# Substitutions in a nanobody directed at a BACK domain

The target was the BACK domain of Kelch repeat and BTB domain-containing protein 2 from Pongo abelii, and the binder was a nanobody (VHH). All structures and binding effects here were computed rather than measured, and may be mistaken.

Target sequence: CVRLLSFADLFSCEELKQSAKRMVEHKFTAVYHQDAFMQLSHDLLIDILSSDNLNVEKEETVREAAMLWLEYNTESRSQYLSSVLSQIRIDALSEVT

Starting nanobody: QVQLVEYGGGSVQAGGYLRLSCVASGSTFLLLTMGWYRQAPGKERELVASIDYLGTTNYADSVKGRFTISRDNAKNTVYLQMNSLKPEDTAVYYCAARRFSTREYDYWGQGTQVTVSS

Predicted starting complex, target first:
Amino acid sequence: CVRLLSFADLFSCEELKQSAKRMVEHKFTAVYHQDAFMQLSHDLLIDILSSDNLNVEKEETVREAAMLWLEYNTESRSQYLSSVLSQIRIDALSEVT
Amino acid sequence: QVQLVEYGGGSVQAGGYLRLSCVASGSTFLLLTMGWYRQAPGKERELVASIDYLGTTNYADSVKGRFTISRDNAKNTVYLQMNSLKPEDTAVYYCAARRFSTREYDYWGQGTQVTVSS
């Protein structure tokens, strides 16, 4: 379903895109380790991570998915660190002690 | 890809304190789990403390309550505050980092000597 989502987005098939998105949301825990997930565009990743309909038991799974996606291609994806991390409610600032 | 440089080692008397710092190069610091290891002469390298990307810490039993690990993501720096130092803390201290997806620490600093005299 993840490849279908990327395909539907690439060709601007909005109804198919929303149907594929619902499948990814429902099966999130099964799909976020897949290579097709790691190849999601930044915009699609944000769309998925911000969804209130993700079928996950713990927010740690969403954080893991975001971290794996970022790490997959850190050179090109470093520009997205702030936006992706804000979706998973990570405090990006820490105090010096 | 990631270079780690330790600072702050030296000699102190027992009961003293030191603060080690480790500066990481590169844009990926936010994604790393950072750790401090130490190795005394003739002994195996051991994990002293770690801090993951969420700020969750873990400590060796031998240092709990005396050492504190922290990170400053804006400065790409991890710290080890070492209080109530004992002669058995004498070792070379190494900064280490691992990526989120790996189990083992892949990036290592050169080490900094800490000597605690009685």

Residues are numbered sequentially along each chain, without an antibody numbering scheme. In the starting design, CDR1 placed T28 against target T74, and L31 against target M67, L70 and L81. In CDR2, Y53 touched target M67 and I90, and L54 also reached I90. In CDR3, F100 lay across target E64, M67 and L68, while R99 rested on target E71. The F100 backbone and S101 hydrogen-bonded to that same glutamate.

Each step modified the template, meaning the best design up to that point. Substitutions always refer to the nanobody.

## Step 1: L54P, G55R

In silico, the L54P/G55R variant's affinity improved over the starting design. P54 kept the leucine's contact with target I90 and added L93, while R55 only grazed target I90 and E95. The pose shifted: binder Y53 traded target I90 for L85, Y53 and T56 gained hydrogen bonds to target R63, and binder L31 and F100 lost target M67 and L68, respectively. Proline may have stiffened CDR2 in a useful shape. The pair became part of the template.

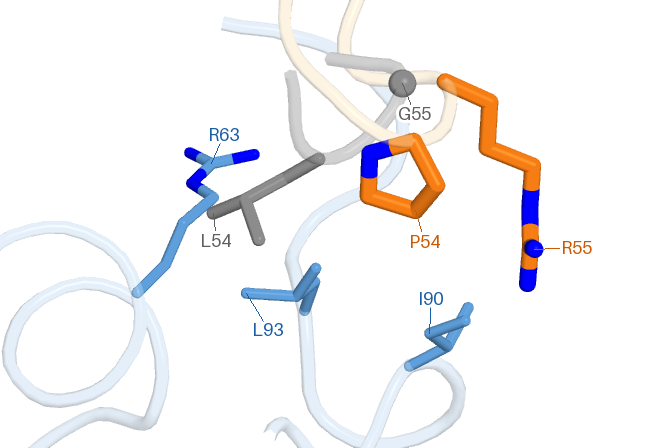
L54P and G55R near target R63, I90 and L93, with the old binder laid onto the new pose (old side chains gray, new orange, target residues blue). The close-ups each come from a single predicted structure, whose polar contacts are dashed; the description keeps to bonds found in a majority of the models.

## Step 2: L31V, T57D, R99M

Together, L31V, T57D and R99M severely compromised predicted affinity, leaving no reliable pose. Binder L31 had touched target L70 and L81, T57 had paired its backbone with target E95 and T97, and R99 had brushed target E71. Shorter hydrophobic reach or a new negative charge near E95 could have been responsible.

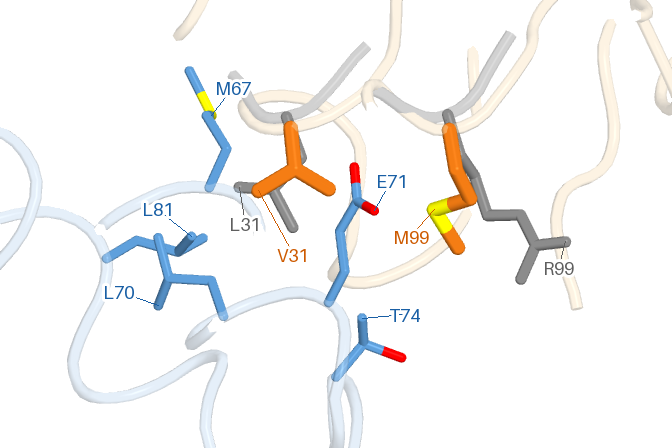
L31V and R99M with target M67, L70, E71, T74 and L81.

## Step 3: T28I, D52L

With T28I and D52L in place, the binder was predicted to outperform the template. Glancing contacts became firm ones, I28 against target T74 and L52 against target R63, and binder L31 regained target M67. Leucine probably suited the hydrocarbon stretch of the arginine side chain. Both substitutions were carried forward.

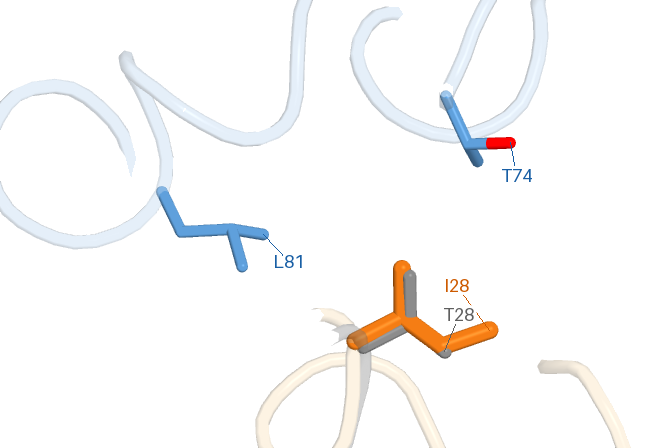
T28I with target T74 and L81.

## Step 4: S27W, R55L

The S27W/R55L variant was modelled as strongly affinity-lowering. W27 settled on target T74, whereas serine had skimmed S78 and L81, and L55 lost the arginine's light contacts. Binder I28 gained target S78 and L81, but L31 lost target M67, and T56 and T57 lost hydrogen bonds to target S94 and E95. Loosening at that target loop may have outweighed the added packing.

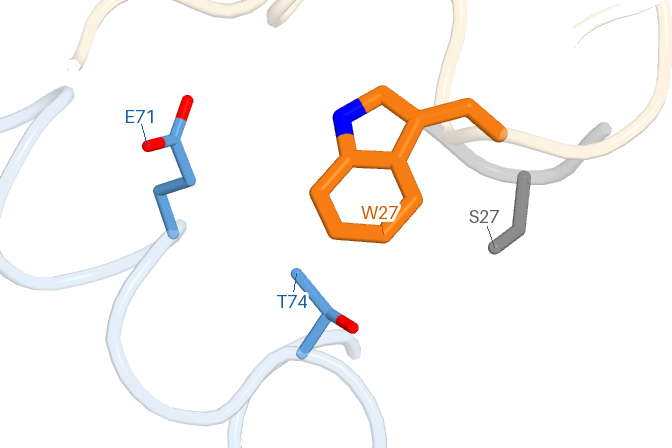
S27W with target E71 and T74, the old binder laid onto the new pose.

## Step 5: L32F, P54V

The L32F/P54V variant was expected to bind far less tightly than the template, and could not be placed with confidence. Binder L32 had made no stable target contact, while P54 had rested on target I90 and L93. Either the extra bulk in CDR1 or the loss of proline's constraint might have disturbed the loops.

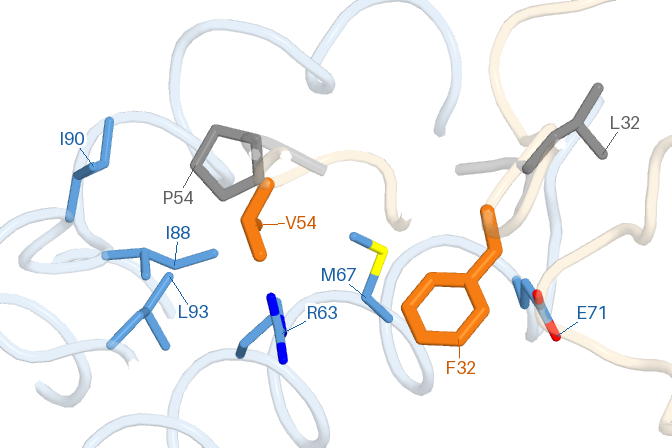
P54V and L32F with target R63, M67, E71, I88, I90 and L93, the variant laid onto the earlier pose.

## Step 6: L31T, P54D

Computed affinity declined steeply with L31T and P54D, and no dependable pose emerged. Binder L31 had covered target M67, L70 and L81, and P54 had covered target I90 and L93. Polar replacements were presumably poor partners for these hydrophobic patches.

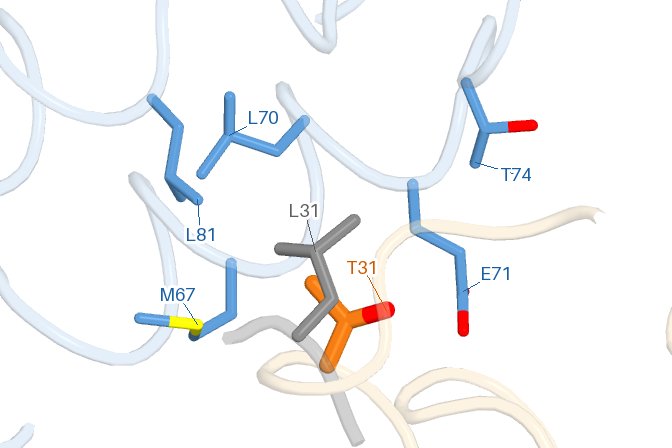
L31T with target M67, L70, E71, T74 and L81.

## Step 7: T57Y, N58G, R99K

The combination of T57Y, N58G and R99K compromised predicted affinity. Y57 preserved the backbone pairing with target E95 and T97, position 58 still only brushed T97, and K99 sat closer against target E71 than arginine had. These contacts did not explain the decline.

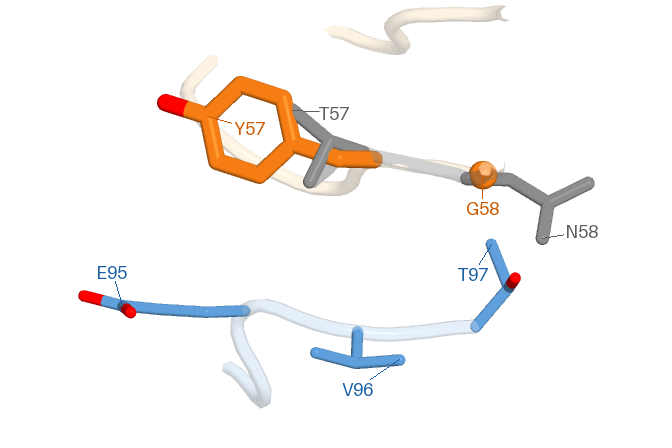
T57Y and N58G with target E95, V96 and T97.

## Step 8: F100A, S101N

Carrying F100A and S101N, the binder underperformed the template in silico. A100 touched target L68 but gave up the ring's contacts with E64 and M67. N101 kept the backbone hydrogen bond to target E71 but lost serine's side-chain bond. New packing by binder L52 and R99 apparently did not compensate.

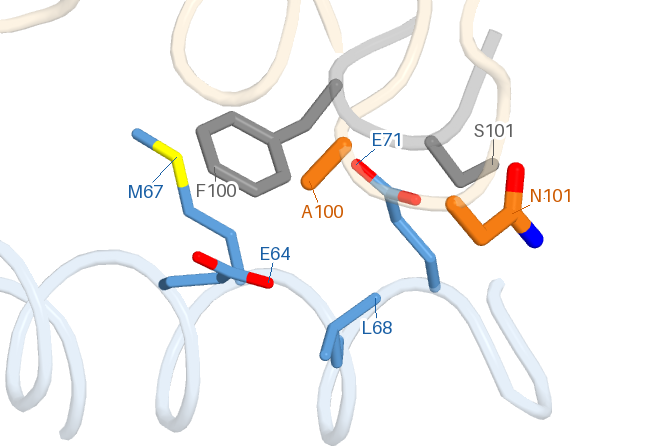
F100A and S101N with target E64, M67, L68 and E71.

## Step 9: L30V, T33I, F100Y

The L30V/T33I/F100Y variant was modelled as strongly affinity-enhancing. Y100 added target L68 to phenylalanine's contacts, V30 stayed on target L85, and position 33 remained without a stable target partner. Binder I28 gained target S78 and L81, and R99 settled on target E71, although binder L31 lost L81 and P54 lost L93. Fuller coverage of the target helices plausibly helped, but no substitution was isolated. All three entered the template.

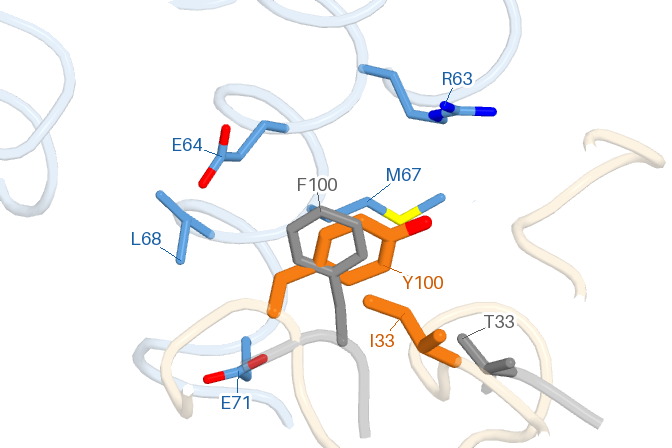
F100Y and T33I with target R63, E64, M67, L68 and E71.

## Step 10: L31F, L52F, Y53W

With L31F, L52F and Y53W, the nanobody was expected to bind much less tightly than the template. F31 exchanged target M67 for T74 and L81, F52 added M67, and W53 added I88 and I90. Binder I28, however, lost target S78 and L81. The larger rings may have crowded the interface despite touching more of it.

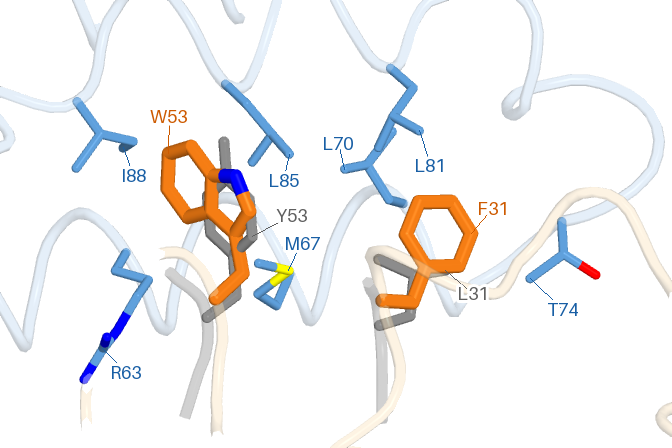
Y53W and L31F with target R63, M67, L70, T74, L81, L85 and I88.

## Step 11: Y100H, S101T

In silico, affinity fell sharply for the Y100H/S101T variant. H100 retained target M67 and leaned on E71, but left E64 and L68. T101 kept serine's hydrogen bonds to E71 and picked up L68. Binder L31 also lost target M67, and I28 lost L81. The smaller, more polar histidine probably covered this helix less well.

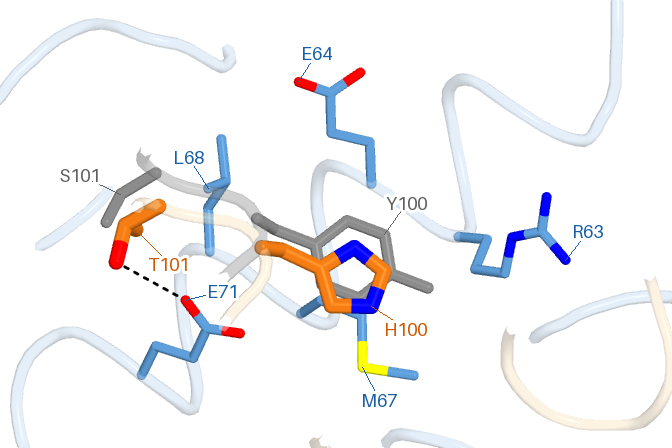
Y100H and S101T with target R63, E64, M67, L68 and E71.

## Step 12: Y53I, R55G, Y100G

Y53I, R55G and Y100G greatly compromised predicted affinity, and the nanobody adopted another pose. I53 touched target L81 in place of M67 and L85, and G55 had no lasting contact. G100 made only backbone hydrogen bonds, to target R63 and E71. Removing both rings that had met M67 likely unseated the binder.

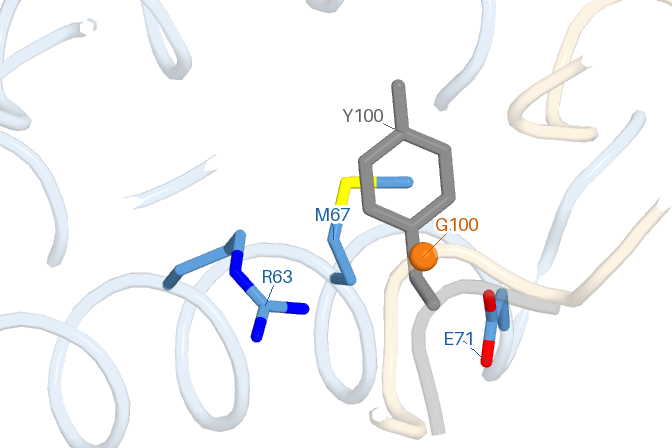
Y100G with target R63, M67 and E71, the old binder laid onto the new pose.

## Step 13: L31F, T57H, N58Q

With L31F, T57H and N58Q in place, the binder was predicted to underperform the template. H57 kept the backbone pairing and added packing on target E95, and Q58 gained a hydrogen bond to target T97. As in step 10, F31 left target M67 for T74 and L81 while binder I28 lost target S78 and L81. The repetition suggested that phenylalanine displaced its CDR1 neighbor.

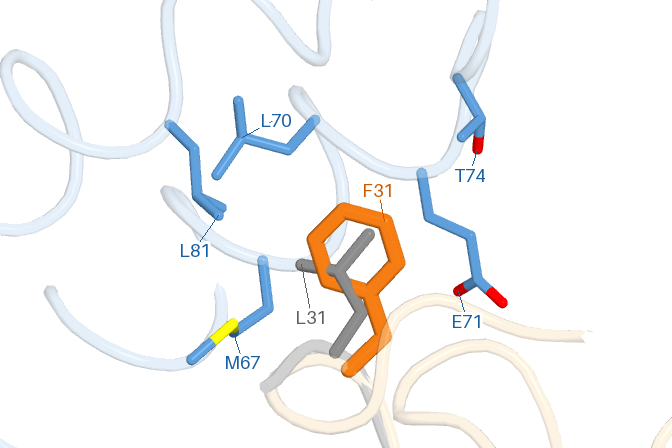
L31F with target M67, L70, E71, T74 and L81.

## Step 14: L52D, Y100F

The L52D/Y100F double reversion was modelled as affinity-lowering. D52 replaced leucine's packing on target R63 with a salt bridge. F100 kept target M67 and reached R63 but lost E64 and L68, and binder L31 lost M67. The charge pair, which carries a desolvation cost, apparently could not offset the lost packing.

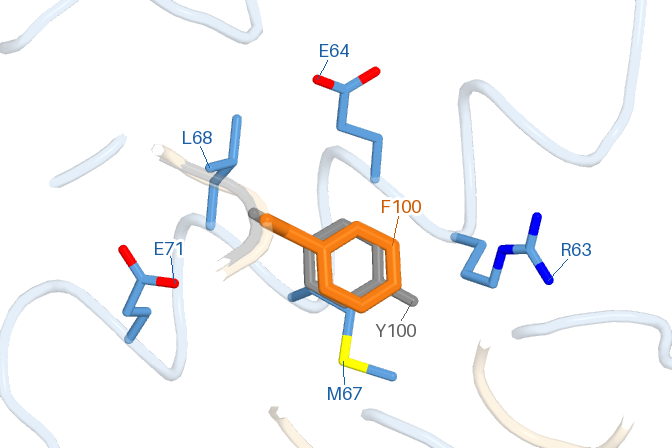
Y100F with target R63, E64, M67, L68 and E71.

## Step 15: L52N, Y53R, R55D

The L52N/Y53R/R55D variant was predicted to bind far less tightly than the template and had no trustworthy pose. Binder L52 had rested on target R63, and Y53 on target M67 and L85. The variant put polar or charged groups at both sites, and an acid where R55 had grazed target E95. Any of these could have hurt.

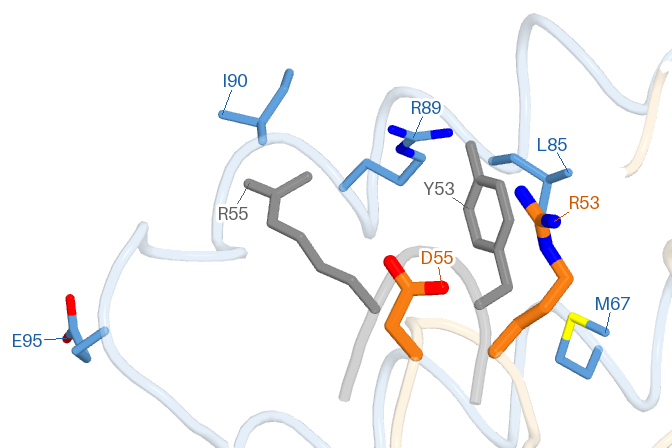
Y53R and R55D with target M67, L85, R89, I90 and E95.

## Step 16: Y53L, Y100V

Computed affinity dropped heavily with Y53L and Y100V, and the binding orientation changed. L53 moved from target M67 and L85 to L81. V100 touched target M67 and E95, losing E64, L68 and the hydrogen bond to E71. As in step 12, smaller side chains seemed unable to stand in for the pair of tyrosines.

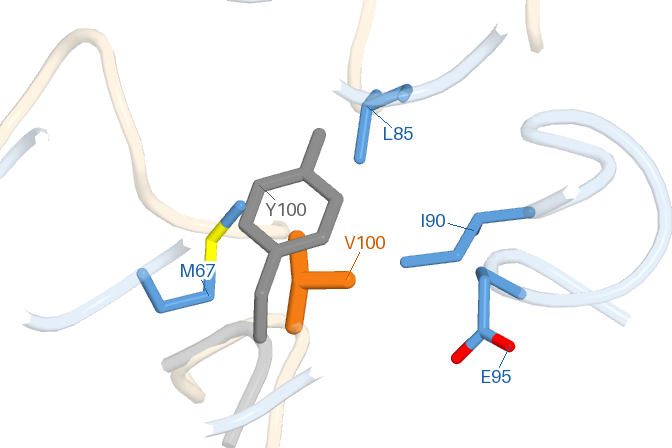
Y100V with target M67, L85, I90 and E95, the old binder laid onto the new pose.

## Step 17: N58H, R99Y

N58H and R99Y left predicted affinity about unchanged. H58 turned a faint contact into a hydrogen bond with the backbone of target T97, and Y99 lay against target E71 as arginine had, while binder L31 lost target M67. A positive charge at 99 therefore seemed dispensable. The template stayed as it was.

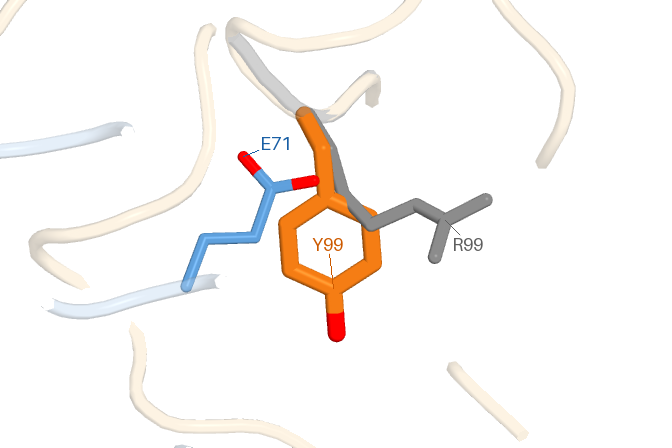
R99Y with target E71.

## Step 18: I28T, Y100F

With I28T and Y100F, the binder fell far short of the template in silico. T28 held target T74 but lost S78 and L81, and F100 lost target L68. Binder L52 and T56 gained packing on target V96, but T56 and T57 lost hydrogen bonds to target S94 and E95. Weakening across all three CDRs probably added up.

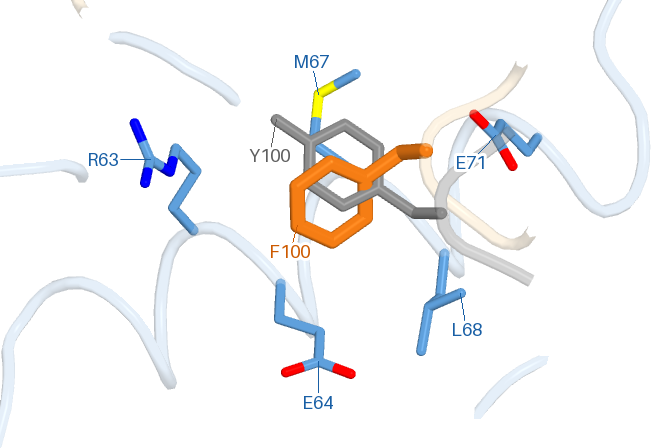
Y100F with target R63, E64, M67, L68 and E71.

## Step 19: L52D, P54V, R55G

The L52D/P54V/R55G variant was modelled as severely affinity-lowering, with no credible pose. Binder L52 had leaned on target R63, P54 had touched target I90, and R55 had skimmed I90 and E95. Earlier designs had docked with D52 and G55, so suspicion fell on V54, shared with step 5, although it was never tested alone.

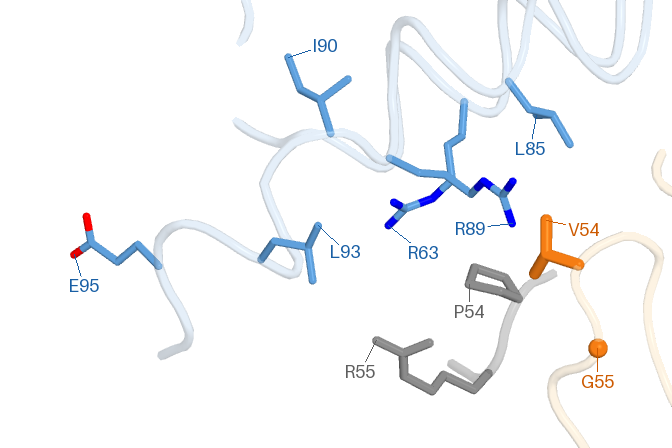
P54V and R55G with target R63, L85, R89, I90, L93 and E95.

## The best design and what the target favors

The best design came from step 9 and carried T28I, L30V, T33I, D52L, L54P, G55R and F100Y. Its interface was modelled with confidence, and its predicted binding was far better than that of the starting nanobody.

Final nanobody: QVQLVEYGGGSVQAGGYLRLSCVASGSIFVLLIMGWYRQAPGKERELVASILYPRTTNYADSVKGRFTISRDNAKNTVYLQMNSLKPEDTAVYYCAARRYSTREYDYWGQGTQVTVSS

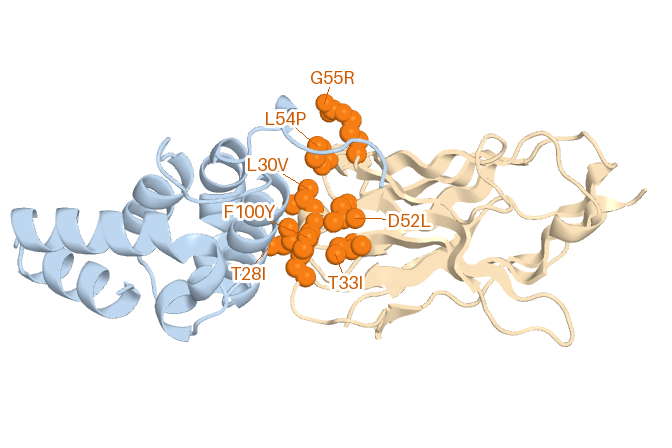
The whole final complex, with the target pale blue, the binder pale orange and side chains that differ from the start shown as orange spheres.

Because substitutions came in groups, the preferences at individual positions remain inferences. The predictions favored tyrosines at binder positions 53 and 100, both meeting target M67, with Y53 extending to L85 and Y100 to E64 and L68. Around them, they favored aliphatic side chains: I28 on target T74, S78 and L81, V30 on L85, L31 on M67 and L70, and L52 on R63. Proline suited position 54, against target I90.

The favored polar contacts were hydrogen bonds from binder S101 and the Y100 backbone to target E71, from Y53 and T56 to target R63, and from T56 and T57 to the target backbone at S94, E95 and T97. Positions 58 and 99 appeared more permissive.

The predictions argued against shrinking both tyrosines, crowding CDR1 with larger rings, replacing P54 with valine or aspartate, and setting polar groups against the hydrophobic patches. Extra contacts generally did not pay when they came at the expense of existing packing or of the backbone pairing with the target's loop.